The target is a DUF695 domain-containing protein from Emticicia, possibly a single domain of it.

Target sequence: MVRFIFDSFGNSHQDTFLKIDVGIGTNAPWIADFYFIPDFLEFESTIEDEIEWKKECFKAYLEHLINLVNLNLDKTYLVFDLSDEYVSAIKLEKFIKSKSTLYRVSIVYSHKHYGWGMSYKIQQPEFIDSDWKQSDNQSWDISKNGLLKGIEWSIENLG

Starting minibinder sequence: MTVKEAIEKVREAVKKARENGEDITHALADIDPKDQILKVLLYARDSGKAAEELAIKISKALSGKIPKFQIQVETEFEKELKEKE

All structures and outcomes below are computed predictions, and none has been checked by experiment.

## Round 1: Lys79Tyr

Lys79Tyr, in a loop near the binder's C-terminus, is expected to enhance affinity. Neither side chain makes lasting contact with the target, but the neighbours change. Binder Leu81 now rests against target Ile31, while binder Lys82 meets target Ala28 and forms a backbone hydrogen bond with Pro29. Binder Asp32 also escapes the like charge of target Asp21, although some contacts of binder His26 and Lys34 disappear. The tyrosine may act indirectly, by helping the tail settle. This design becomes the reference.

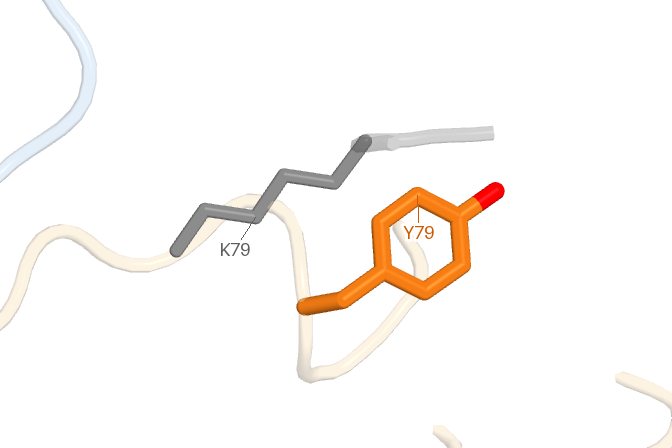
Lys79Tyr, with the old binder overlaid on the new pose and the old side chain in gray, the new in orange; target residues, blue in these close-ups, are too distant to appear. These views use one predicted model apiece and draw its polar contacts as dashes; the text counts only contacts that most of the models share.

## Round 2: Tyr79Arg

With Tyr79Arg at the same loop position, the design ranks lower. The tyrosine has no direct partner to lose, and the variant cannot be placed reliably on the target, so contacts offer no explanation. Both positively charged residues tried here trail Tyr79, which stays.

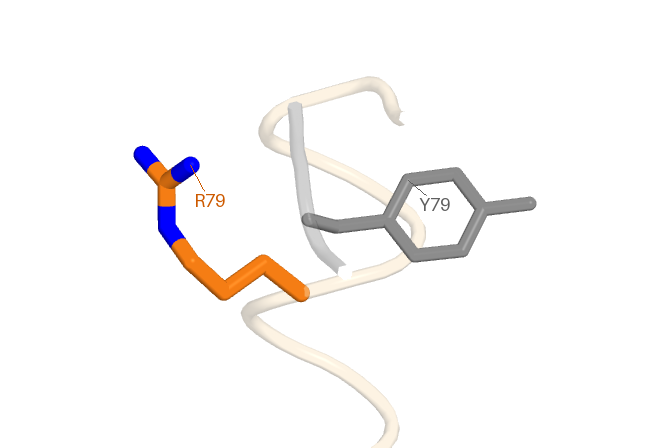
Tyr79Arg, with no target residue near enough to draw.

## Round 3: Val10Phe and Asp30Met

Val10Phe in the binder's first helix and Asp30Met in its first strand together come out far behind in the prediction. In the reference, Val10 touches target Phe9, and Asp30 lies against target Ile5 while forming salt bridges with Arg3 and Lys19. The variant has no dependable bound structure. Phenylalanine might crowd Phe9, and methionine cannot pair with positive charges, but their effects cannot be separated. Neither is kept.

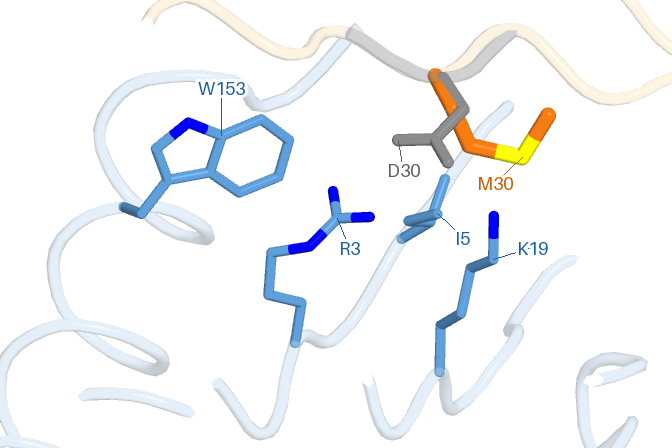
Asp30Met, overlaid on the reference pose, near target Arg3, Ile5, Lys19 and Trp153.

## Round 4: Ala27Tyr

Ala27Tyr, in the binder's first strand, is expected to reduce affinity sharply. The small alanine sits against target Phe9, whereas with tyrosine the binder's placement becomes uncertain. A large ring probably has too little room beside Phe9, and the mutation is dropped.

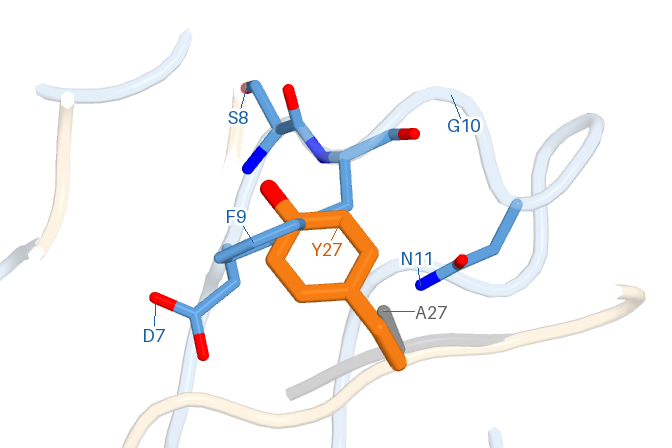
Ala27Tyr, overlaid on the reference pose, beside target Asp7 through Asn11, including Phe9.

## Round 5: Glu83Pro

Glu83Pro, in the binder's tail loop, leaves the ranking about the same. Glu83 leans on target Ile31, while proline only grazes target Trp30. Next door, binder Lys84 gains a salt bridge with target Asp81, which may offset the lost contact. The reference is unchanged.

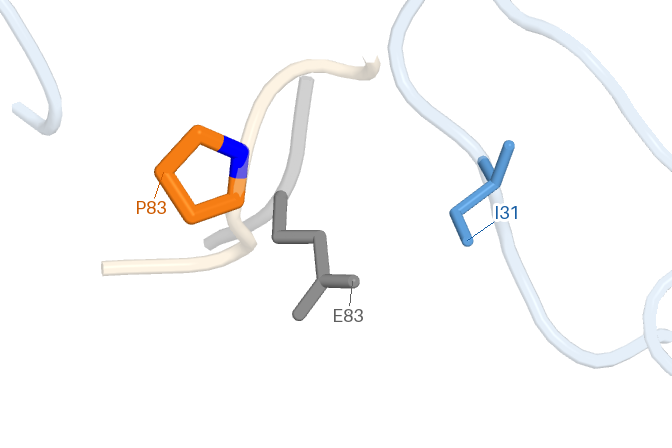
Glu83Pro beside target Ile31.

## Round 6: Asp30Tyr

For Asp30Tyr, in the binder's first strand, the predicted effect is strongly negative. No reliable complex emerges once the aspartate that pairs with target Arg3 and Lys19 and touches Ile5 is gone. This single mutation shows the position to be sensitive in its own right. Tyrosine and the earlier methionine are both larger and uncharged, suggesting that this basic patch prefers a compact acid. Asp30 stays.

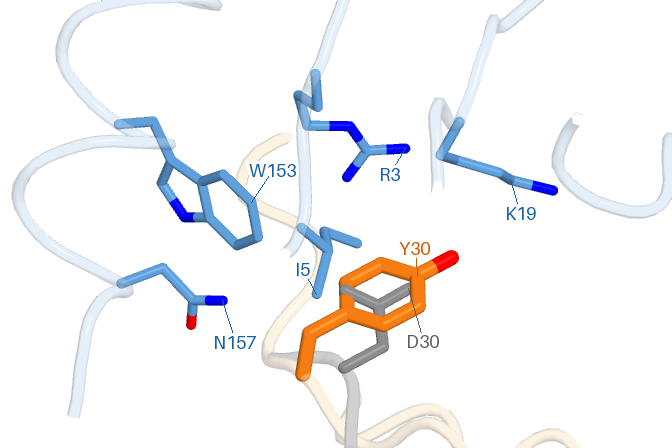
Asp30Tyr, overlaid on the reference pose, among target Arg3, Ile5, Lys19, Trp153 and Asn157.

## Round 7: Arg18Gln

The design with Arg18Gln, in the binder's first helix, comes out behind in the prediction. Arg18 hydrogen-bonds to the backbone of target Phe9 and Gly10, but glutamine merely brushes Phe9 and Asn11. Arginine's long side chain ends in hydrogen-bond donors well suited to backbone carbonyls, and the shorter glutamine probably falls short of them. Arg18 is retained.

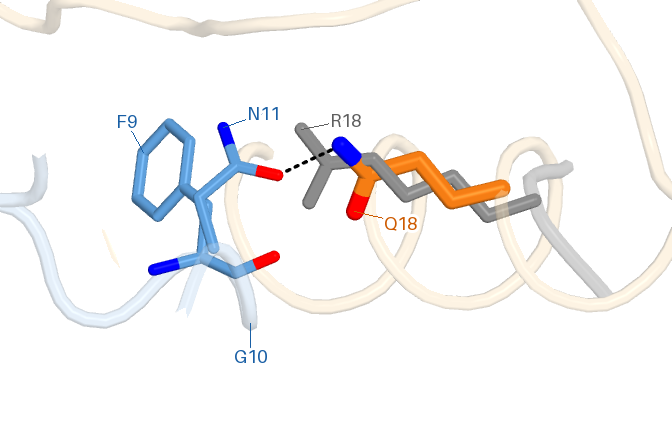
Arg18Gln beside target Phe9, Gly10 and Asn11.

## Round 8: Glu83Arg

Glu83Arg, in the binder's tail loop, ranks higher. The arginine only skims target Trp30, giving up the glutamate's contact with target Ile31, and binder Leu81 loses Ile31 too. These contacts do not explain the gain. Simply removing the negative charge seems insufficient, since proline did that without benefit. Arg83 enters the reference.

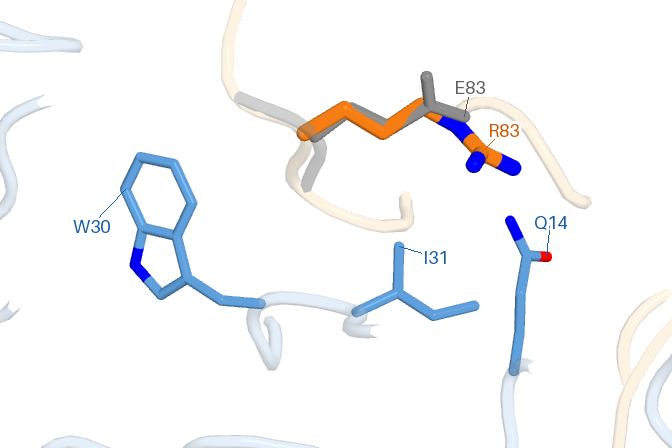
Glu83Arg near target Gln14, Trp30 and Ile31.

## Round 9: Pro33Lys

Pro33Lys, in the loop after the binder's first strand, is expected to leave affinity about unchanged. Proline nestles against target Met1, Arg3 and Trp153, whereas lysine forms a salt bridge with target Glu156. Meanwhile, binder Leu81 regains target Ile31 and binder His26 loses it. The exchange of packing for a charge pair appears roughly even, and the reference keeps Pro33.

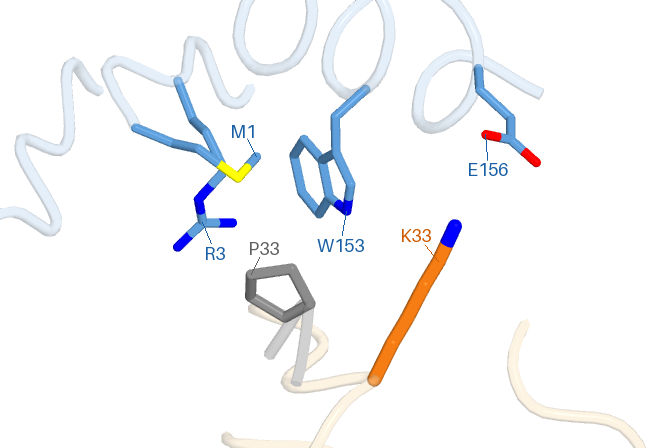
Pro33Lys with target Met1, Arg3, Trp153 and Glu156.

## Round 10: Arg11Asn and Lys84Ile

Combining Arg11Asn in the binder's first helix with Lys84Ile in its tail has a negative predicted effect. Asn11 still touches target Phe9 but lacks the arginine's hydrogen bond to the backbone of target Ser8. Lys84 makes only glancing contact with target Ser135, while Ile84 settles among target Trp30, Phe80, Ser88 and Ile107 and hydrogen-bonds to Ser135 through its backbone. That largely nonpolar site looks suitable for isoleucine, yet the pair loses overall and is set aside.

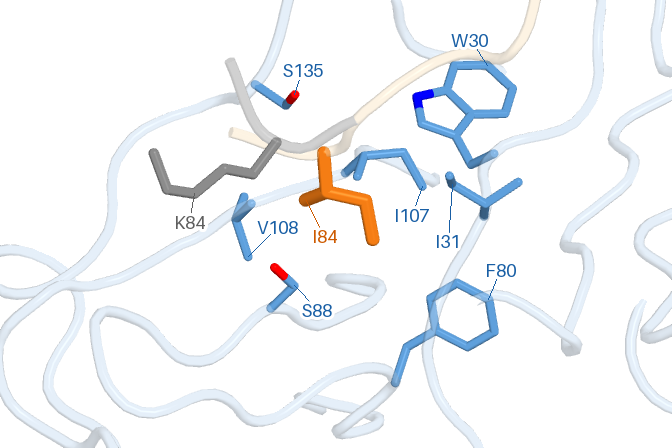
Lys84Ile among target Trp30, Ile31, Phe80, Ser88, Ile107, Val108 and Ser135.

## Round 11: Arg11Asn

On its own, Arg11Asn in the binder's first helix ranks much lower. The reference arginine lies along target Phe9 and reaches the backbone of target Ser8, and without it the bound arrangement is uncertain. Asparagine is probably too short to do both jobs. The milder loss in round 10 suggests that Ile84 partly compensates there, although it is not tested alone. Arg11 stays.

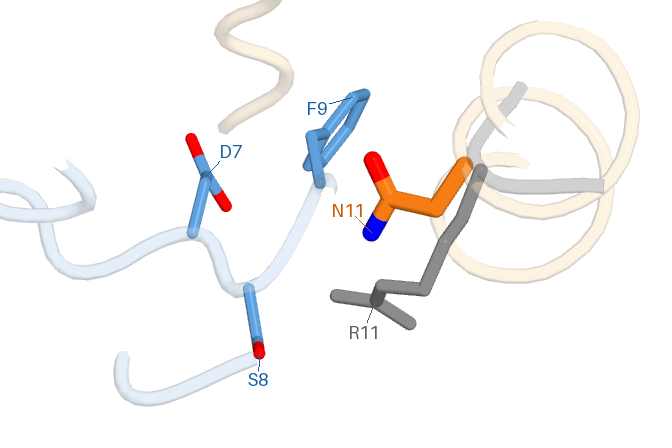
Arg11Asn, overlaid on the reference pose, beside target Asp7, Ser8 and Phe9.

## Round 12: Pro33Lys and Glu76Met

Pro33Lys in the loop after the binder's first strand, together with Glu76Met in its third strand, comes out ahead in the prediction. Lys33 again trades target Met1, Arg3 and Trp153 for a salt bridge with Glu156, and now also touches Asn157. Elsewhere, binder Lys4 pairs with target Glu52 and meets Gly159, and binder Arg11 reaches target Ile51.

Neither glutamate nor methionine at position 76 holds a contact with the target. Since Pro33Lys alone is neutral, Met76 appears to help indirectly, though whether it needs Lys33 is unknown. Both mutations are carried forward.

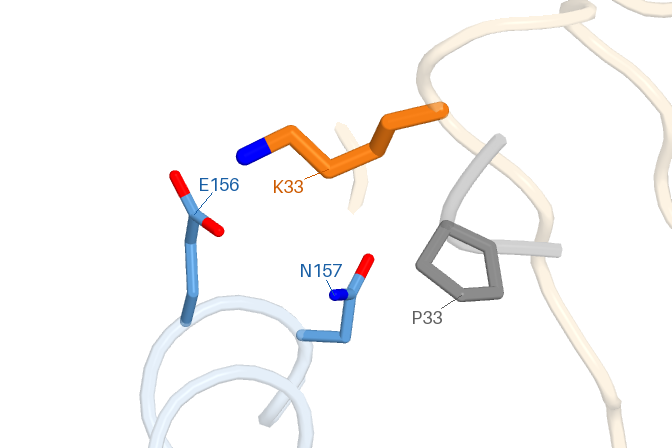
Pro33Lys, with the old binder overlaid on the new pose, beside target Glu156 and Asn157.

## Round 13: Ala27Val

Ala27Val, in the binder's first strand, is expected to enhance affinity greatly. Like alanine, valine contacts target Phe9 and makes a backbone hydrogen bond to target Asn11. Around it, binder Arg11 gains a salt bridge with target Asp7, binder Leu28 meets target Pro29, and binder Asp32 meets target Trp153. The losses include the salt bridge between binder Asp30 and target Lys19.

Valine's branched side chain favors strands and may fill the space beside Phe9 better than alanine, without the crowding suspected for tyrosine. This becomes the reference.

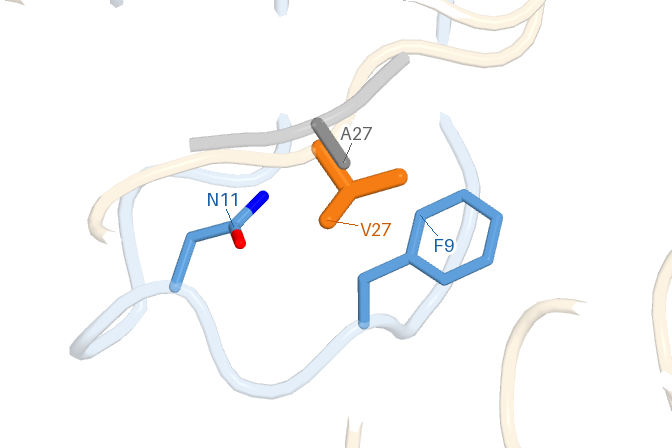
Ala27Val beside target Phe9 and Asn11.

## Round 14: Lys82Ala

Lys82Ala, in the binder's tail loop, has essentially no predicted effect. Alanine gives up the lysine's contact with target Ala28 and its hydrogen bond to Gln138, but still touches Trp30 and keeps the backbone hydrogen bonds with Pro29 and Ile31. This position therefore seems to contribute mostly through its main chain. The reference keeps Lys82.

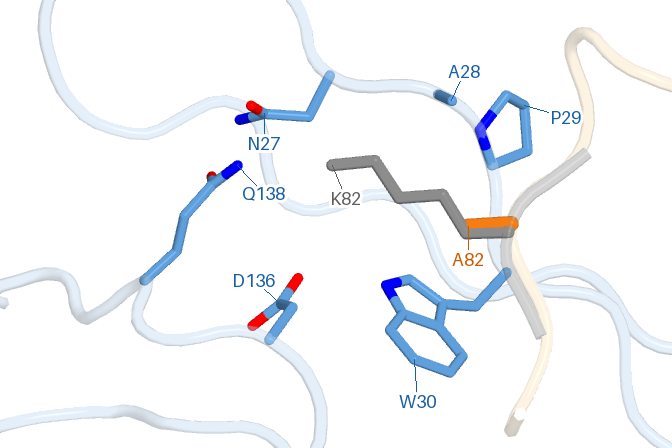
Lys82Ala near target Asn27, Ala28, Pro29, Trp30, Asp136 and Gln138.

## Round 15: Arg18Asp

Arg18Asp, in the binder's first helix, falls far behind in the prediction. Arginine hydrogen-bonds to target Asn11 and the backbone of Phe9 and Gly10, while aspartate makes no lasting contact. The salt bridges from binder Lys4 to target Glu52 and from binder Arg11 to target Asp7 also vanish. Aspartate is shorter than glutamine and cannot donate hydrogen bonds to carbonyls, which plausibly explains its larger loss. Arg18 stays.

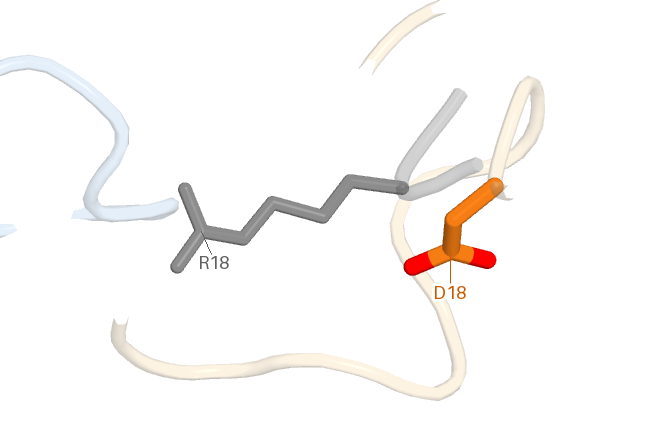
Arg18Asp, with the old binder overlaid on the new pose and no target residue close enough to draw.

## What the predictions favor

The best design is that of round 13, carrying Ala27Val, Pro33Lys, Glu76Met, Lys79Tyr and Glu83Arg. It ranks far above the start, and its interface is predicted with confidence.

Final sequence: MTVKEAIEKVREAVKKARENGEDITHVLADIDKKDQILKVLLYARDSGKAAEELAIKISKALSGKIPKFQIQVETMFEYELKRKE

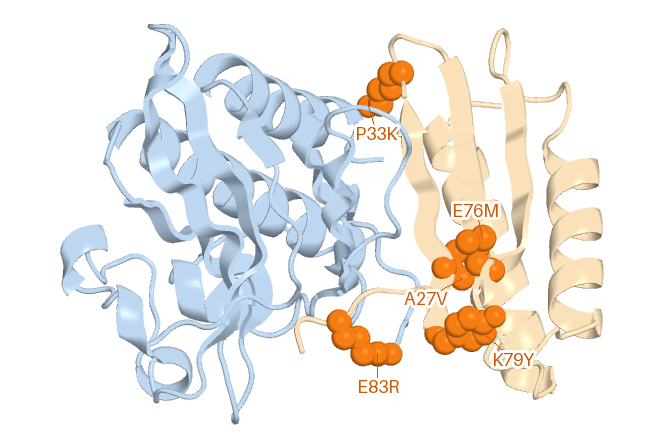
The final complex, with the target in pale blue, the binder in pale orange and the side chains that differ from the start as orange spheres.

The predictions favor a close nonpolar fit around target Phe9, supplied by binder Ile7, Val10, Val27 and Ala29, with a small branched residue at position 27. Long, positively charged hydrogen-bond donors, binder Arg11 and Arg18, engage the surrounding target loop from Asp7 to Asn11. Along the binder's first strand, hydrophobic Leu28 covers target Ile5, Phe17 and Pro29, and acidic Asp30 pairs with target Arg3.

The binder's tail adds backbone hydrogen bonds from position 82 to target Pro29 and Ile31, with Leu81 packed alongside. Side chains at 82 and 83 tolerate some change, although arginine is preferred at 83. Tyr79, and Met76 in the company of Lys33, are favored without touching the target, so distant positions also deserve attention.

The changes to avoid, according to the predictions, are a bulky ring at binder position 27, a large uncharged residue at 30, arginine at 79, and shorter replacements for the arginines at 11 and 18, especially an acid at 18.